User: My target is the AraC-type arabinose-binding/dimerisation domain-containing protein from Burkholderiales, possibly just one domain of it, and my binder is a nanobody. Where do they meet?

Target: MALPHAQPLDIINVGPLGPDLARAVSTSLIKTDRLQLLHLVLPAHHDQPPHHVDEECTIQCLEGDVEVVWPGGTRRLRPGQLLLLPGKQKHSLRARSTCAVLVTLVLHNGDAGHGGGAGARTLQGDQN

Starting nanobody: QVQLQESGGGLVQAGGSLRLSCAASGRTLSTYSVGWFRQAPGKEREFVAAISWYIGITYDADSVKGRFAISRDNAKNTVYLQMNSLKPEDTAVYYCAATDRLDKITRPEDYDYWGQGTQVTVSS

Folding the sequences together gives this model.
């Protein structure tokens, strides 16, 4: 069973997990119509295929040492540092040590729960 | 709450192919990890394949590796399981399921939302 999302006004602790880091799993902390926060736990030397998401997102290192890799370069993040990826930016996360990472995602339009309508359109082309 | 419905099951001869669909209604499936499970008579529900949200990694059970492929079509709010080189041992009710977890998503208890199942029967 997945962990429940935080409710509005709940305090979410994203401080270092310390000894618990090795057994933690990646999960979603917050999911609303407009945003989602992911708490990723990546084992040392984690390597994944490049991917992208449609919307802008931020990648924040909470603990350990992570690189954000894209076709044009690499950025290393230490705890307390974050960066912004533009929408559709192909990237991968590479753990240099076991790390915890907070990803903040903008979700496509605020119409979650409504059927149909938006289709497969890109975010830039949709009318409200 | 996301509501899931499987389709595409049926009777097929050994060596054949089927494509199962998992469609969501009421809510988007595009930001959930999705898994397929199956249950044969007298057996426990077992993991088949999954695709993680955001990370995009797919997982396959050893018994289906190289024969089955999971994929996602966000435009249609649908996840597919392509089943090739089917064997009589693949006969089961197939269930799709969804979770907000992003990894280690190969057990039924990792999933919160379940479809009703679709029967796949592979004749020899």
């Amino acid at each position: 069973m997945a962990l429940p999302h935080a409710q509005p006004l709940d305090i979410i602790n994203v401080g270092p997990l310390g000894p618990d880091l090795a057994r933690a799993v990646s999960t979603s902390l917050i999911k609303t119509d407009r945003l989602q926060l992911l708490h990723l736990v990546l084992p040392a030397h984690h390597d994944q295929p490049p991917h992208h998401v449609d919307e802008e997102c931020t990648i924040q290192c909470l603990e350990g040492d992570v690189e954000v890799v894209w076709p044009g370069g690499t950025r290393r993040l230490r705890p307390g540092q974050l960066l912004l990826l533009p929408g559709k930016q192909k990237h991968s996360l590479r753990a240099r040590s076991t790390c915890a990472v907070l990803v903040t995602l903008v979700l496509h339009n605020g119409d979650a729960g409504h059927g149909g309508g938006a289709g497969a359109r890109t975010l830039q082309g949709d009318q409200n | 709450q996301v509501q899931l419905q499987e389709s595409g099951g049926g009777l097929v001869q050994a060596g054949g192919s089927l494509r199962l669909s998992c469609a969501a209604s009421g809510r988007t499936l595009s930001t959930y990890s999705v898994g397929w499970f199956r249950q044969a008579p007298g057996k426990e529900r077992e993991f088949v394949a999954a695709i993680s949200w955001y990370i995009g990694i797919t997982y396959d059970a050893d018994s289906v590796k190289g024969r089955f492929a999971i994929s996602r079509d966000n435009a249609k709010n649908t996840v597919y399981l392509q089943m090739n080189s089917l064997k009589p041992e693949d006969t089961a009710v197939y269930y799709c399921a969804a979770t907000d977890r992003l990894d280690k998503i190969t057990r039924p208890e990792d999933y919160d939302y379940w479809g009703q199942g679709t029967q796949v029967t592979v004749s020899s």

Expert: The site is a largely hydrophobic strand surface bordered by polar loops. Every structure and effect on binding described here comes from computation rather than measurement. Numbering is sequential along each chain, not an antibody scheme.

In the nanobody's CDR2, Y54 sits among target L38, L40, H51, V53, V103 and L105 and hydrogen-bonds to H91. In CDR3, L102 and D103 hold target S26, while D100 forms a salt bridge with target K31. That lysine also hydrogen-bonds to T31 of CDR1. Each round is compared with the template, the best design so far.

User: What do Y54F and D103H do to the nanobody?

Expert: They make it a poorer predicted binder. Phenylalanine lacks the hydroxyl that Y54 offers target H91, and histidine replaces an aspartate that hydrogen-bonds to target S26. Either loss could matter, but the variant cannot be placed reliably, so its contacts are unknown.

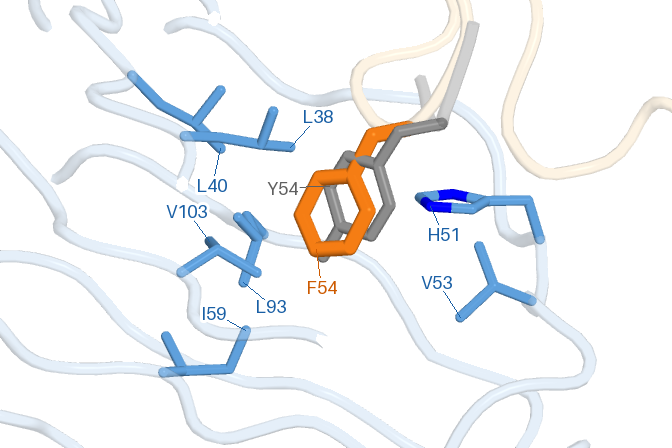
Y54F, with the old side chain gray and the new one orange, among target residues in blue, including L38, L40, H51 and V53. Throughout, dashed lines are the polar contacts of just the one model drawn; the description keeps to bonds found in a majority of the models.

User: How about I57W with R107K?

Expert: This variant is expected to be a stronger binder and becomes the template. Binder I57 touched only target H46. Tryptophan keeps that contact, reaches target P49 and hydrogen-bonds to the D47 backbone, while binder Y54 gains packing against target Q48. Binder position 107 has no steady contact before or after, so the broad indole against this loop is the likelier cause, though it is not isolated.

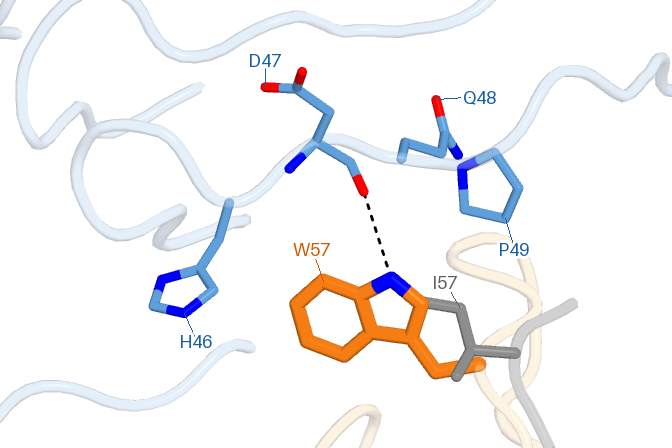
I57W beside target H46, D47, Q48 and P49.

User: And Y54R with G56D?

Expert: The result is a far poorer predicted binder, with no dependable placement. Arginine brings a charge to the tyrosine's mostly hydrophobic pocket, and aspartate adds another where glycine just grazed target P49. Burying charge is costly, which may explain the drop.

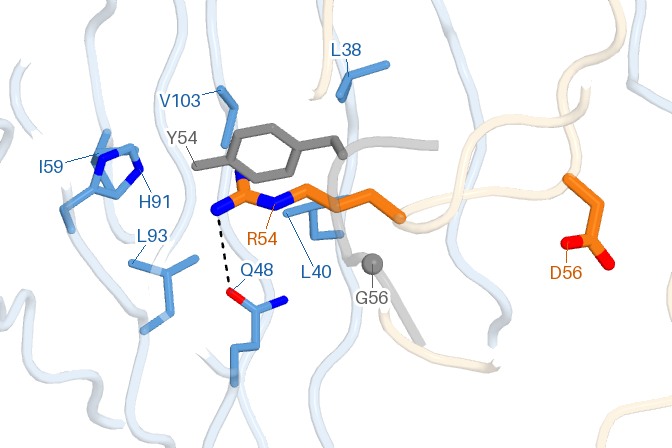
Y54R and G56D, with target residues including L38, L40, Q48 and H91.

User: What happens with Y54W and D112G?

Expert: That design is expected to be a much weaker binder. Tryptophan may be too bulky for the tyrosine's pocket, while glycine removes a side chain from a residue that contacted target M1 and the A2 backbone. The new arrangement is too uncertain to separate these effects.

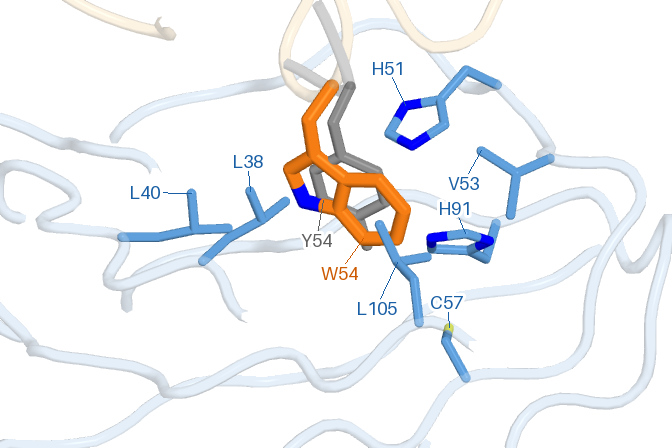
Y54W amid target L38, L40, H51, V53, H91 and L105.

User: What about W53G and I55V?

Expert: Together they give a far poorer predicted binder. Binder W53 hydrogen-bonded to target Q36 and lay against L105, and binder I55 rested on target L40. Both mutations remove packing surface, a plausible cause, although no trustworthy model of the complex emerges.

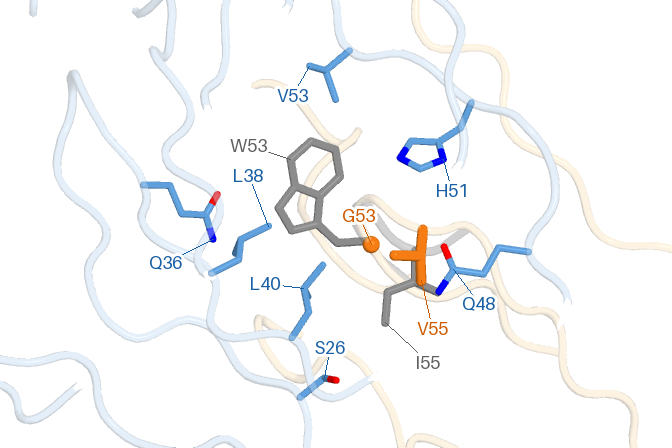
W53G and I55V, with target residues including Q36, L38 and L40.

User: Suppose Y54F is paired with I55Y.

Expert: The pair is expected to yield a far weaker binder, and its position on the target is unresolved. The hydroxyl that meets target H91 is gone again, and a large ring replaces the isoleucine against target L40. Crowding there could compound the missing hydrogen bond.

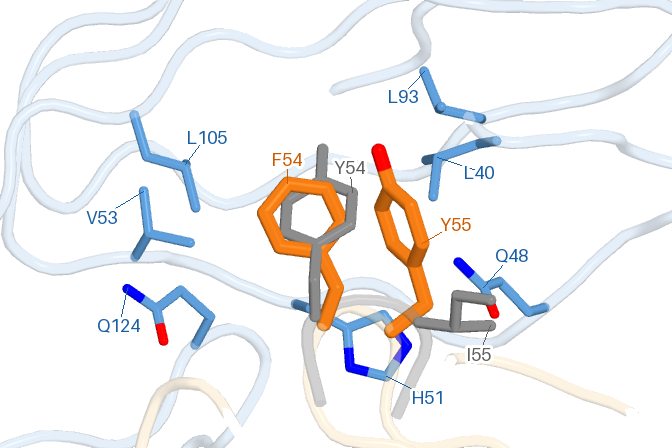
Y54F and I55Y near target L40, Q48, H51 and V53.

User: What does W53R do alone?

Expert: On this template, it makes a much poorer predicted binder. The indole that met target Q36 and L105 gives way to a flexible, charged chain. With no reliable fit for the variant, I can only infer that arginine fails to replace those interactions here.

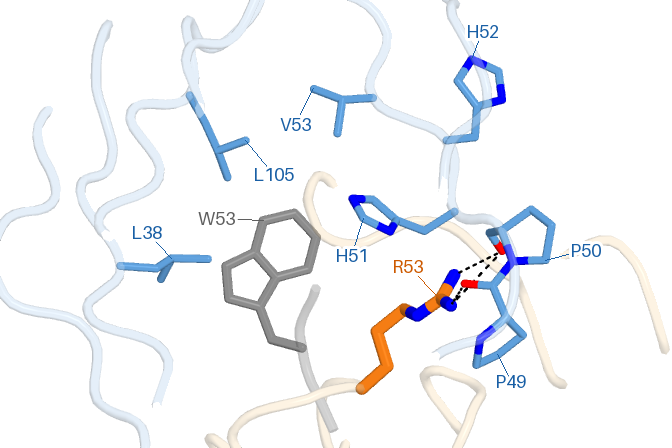
W53R, with target residues including L38, H51, V53 and L105.

User: And I55V with Y111Q?

Expert: This is expected to be a much weaker binder, with no clear docking position. Valine shortens the side chain touching target L40, whereas binder Y111 only brushed target M1. Lost reach is one possibility, but Y111Q could also alter the shape of CDR3.

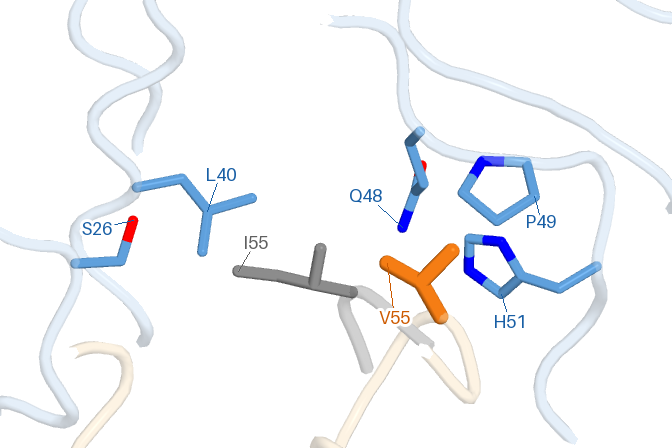
I55V laid onto the template's pose, near target S26, L40 and Q48.

User: How do D103S and D112I fare?

Expert: They give a comparable predicted binder, so the template stays. The nanobody shifts, and serine keeps the hydrogen bond to the target's S26 backbone while losing aspartate's packing on V25 and S26. Isoleucine rests against target A2, replacing a contact with M1 and a hydrogen bond to the A2 backbone. Neither negative charge appears essential.

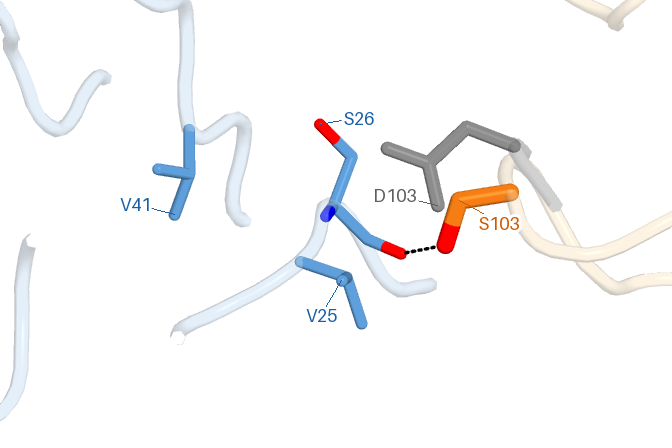
D103S with target V25, S26 and V41.

User: What about I55L and L102I?

Expert: The variant is a better predicted binder, and both mutations join the template. Their partners are unchanged: target L40 for binder position 55, and target S26, T27 and L38 for position 102. The pose moves, however. Binder W53, R101 and D112 gain packing on target V53, L3 and A2 respectively, while binder Y54 and D103 lose it on target Q48 and V25.

Leucine and isoleucine differ in branching rather than size, so a better fit of shapes is a reasonable inference. Neither mutation can take the credit alone.

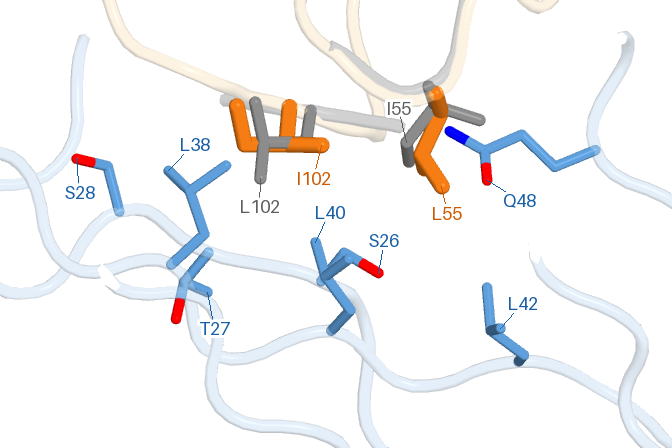
I55L and L102I, with target residues including S26, T27, L38 and L40.

User: What follows from W57I and T106I?

Expert: A far poorer predicted binder, whose contacts cannot be assigned. In the template, W57 lies against target L42 and H46 and hydrogen-bonds to the D47 backbone. Isoleucine is smaller and has no side-chain donor. Binder T106 has no lasting contact, so losing the indole is the likelier cause.

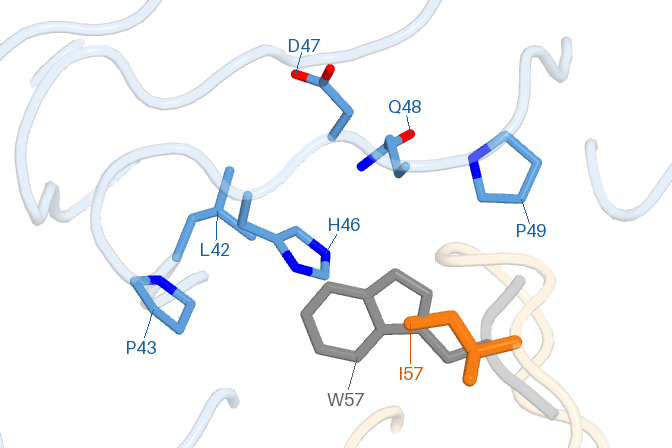
W57I beside target L42, H46, D47 and Q48.

User: And L29I with I102F?

Expert: The nanobody is expected to be a far weaker binder and finds no convincing orientation. Phenylalanine may not fit where isoleucine meets target S26, T27 and L38. Binder L29 makes no regular contact, though changing it could disturb CDR1.

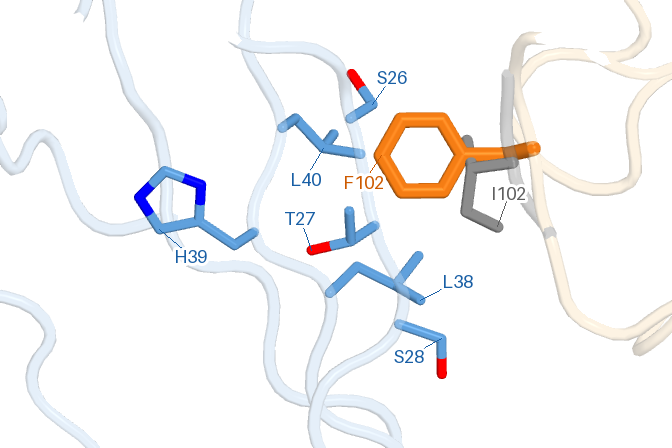
I102F laid onto the template's pose, near target S26, T27 and L38.

User: How about R27E with L55I?

Expert: This too is a much poorer predicted binder. Binder R27 skims target D33 and L123, so glutamate might be repelled by that aspartate. L55I restores the earlier branching against target L40, now alongside binder I102. The variant's geometry is uncertain, and the known contacts do not explain so large a drop.

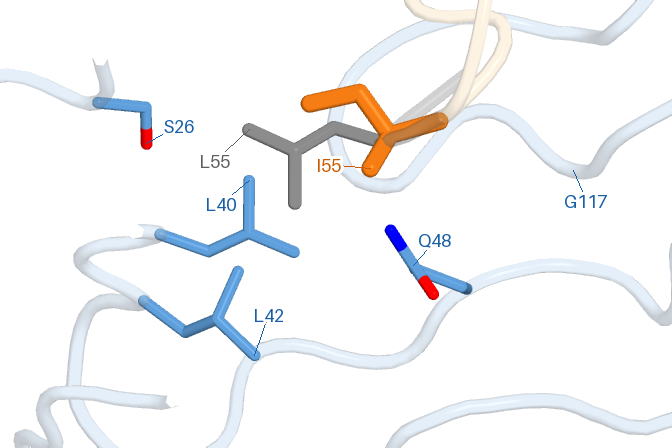
L55I near target S26, L40, L42 and Q48.

User: What do G26L and Y54S do?

Expert: They are expected to make a much weaker binder, without a well-defined complex. Serine is too small to fill the tyrosine's pocket and probably too short to reach target H91. Binder G26 has only glancing contact with target R121 and L123, but leucine could also strain its loop.

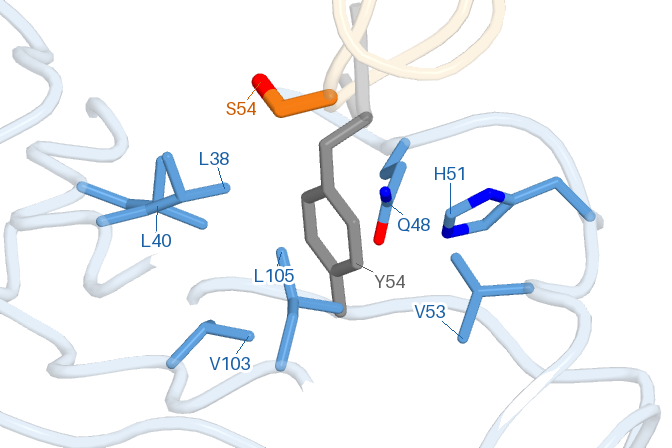
Y54S laid onto the template's pose, among target L38, L40, H51, V53 and V103.

User: And L55E with E109D?

Expert: That gives a far poorer predicted binder, again with no reliable placement. L55E puts a carboxylate where leucine met the hydrophobic target L40. Binder E109 bonded to target M1 through its backbone, which aspartate could also do, so L55E seems the more disruptive mutation.

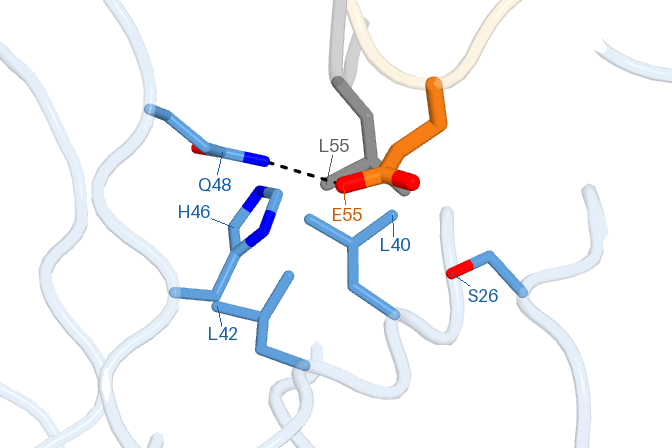
L55E near target L40, L42, H46 and Q48.

User: What does W53R do on the current template?

Expert: Here it is expected to produce a stronger binder, and it is kept. Arginine retains a hydrogen bond to target Q36 and trades packing on target V53 and L105 for a salt bridge with E55. As the pose adjusts, binder T31 gains packing on target K31 and a backbone hydrogen bond to Q36. Binder Y54 packs against target H91 but loses L105 and its backbone bond to Q48, and binder W57 loses its bond to target D47.

The same mutation was strongly unfavorable before I55L and L102I. Perhaps that pair seats the nanobody so that arginine can reach the glutamate.

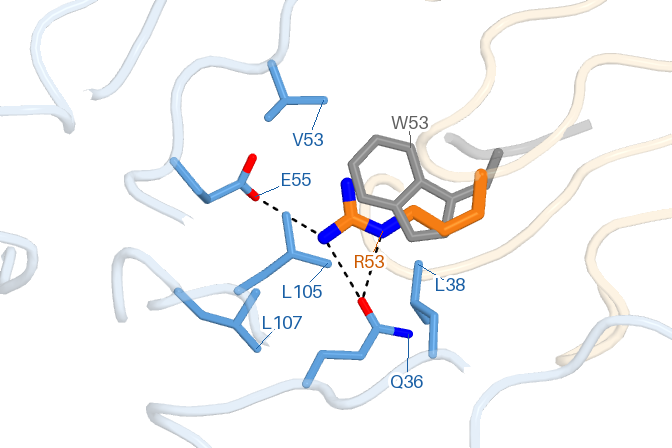
W53R, with target residues including Q36, V53, E55 and L105.

User: Which design is best overall?

Expert: The one carrying W53R, I55L, I57W, L102I and R107K. It is a far better predicted binder than the start, with a moderately confident modelled interface.

Final nanobody: QVQLQESGGGLVQAGGSLRLSCAASGRTLSTYSVGWFRQAPGKEREFVAAISRYLGWTYDADSVKGRFAISRDNAKNTVYLQMNSLKPEDTAVYYCAATDRIDKITKPEDYDYWGQGTQVTVSS

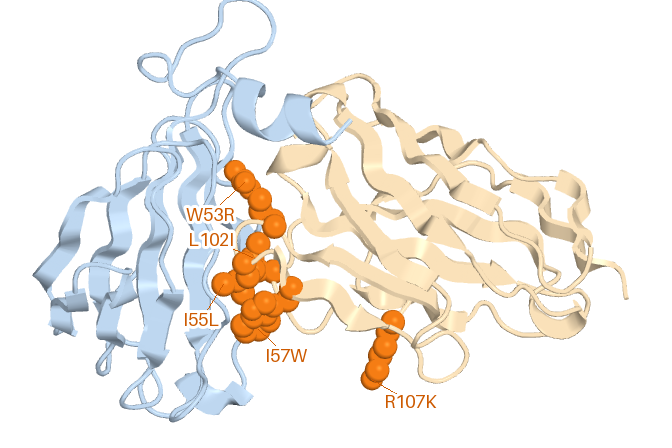
The final complex, with the target pale blue, the binder pale orange and side chains that differ from the start as orange spheres.

User: So what does this target want from a binder?

Expert: The predictions favor a CDR2 with tyrosine at 54, filling the hydrophobic pocket and bonding to target H91, and tryptophan at 57 against target H46 and Q48. They favor binder L55 and I102 together and, with that pair present, arginine at 53 facing target Q36 and E55.

Binder T31 and D100, never varied, supply hydrogen bonds and a negative charge for target K31. Binder I102 and D103 hold the target around S26, where a serine at 103 also appears tolerable.

The predictions disfavor replacing binder Y54, shrinking W57, or placing glycine at 53, phenylalanine at 102, or a smaller, aromatic or acidic side chain at 55. Each of those cautions rests on paired mutations, so the individual costs remain inferred.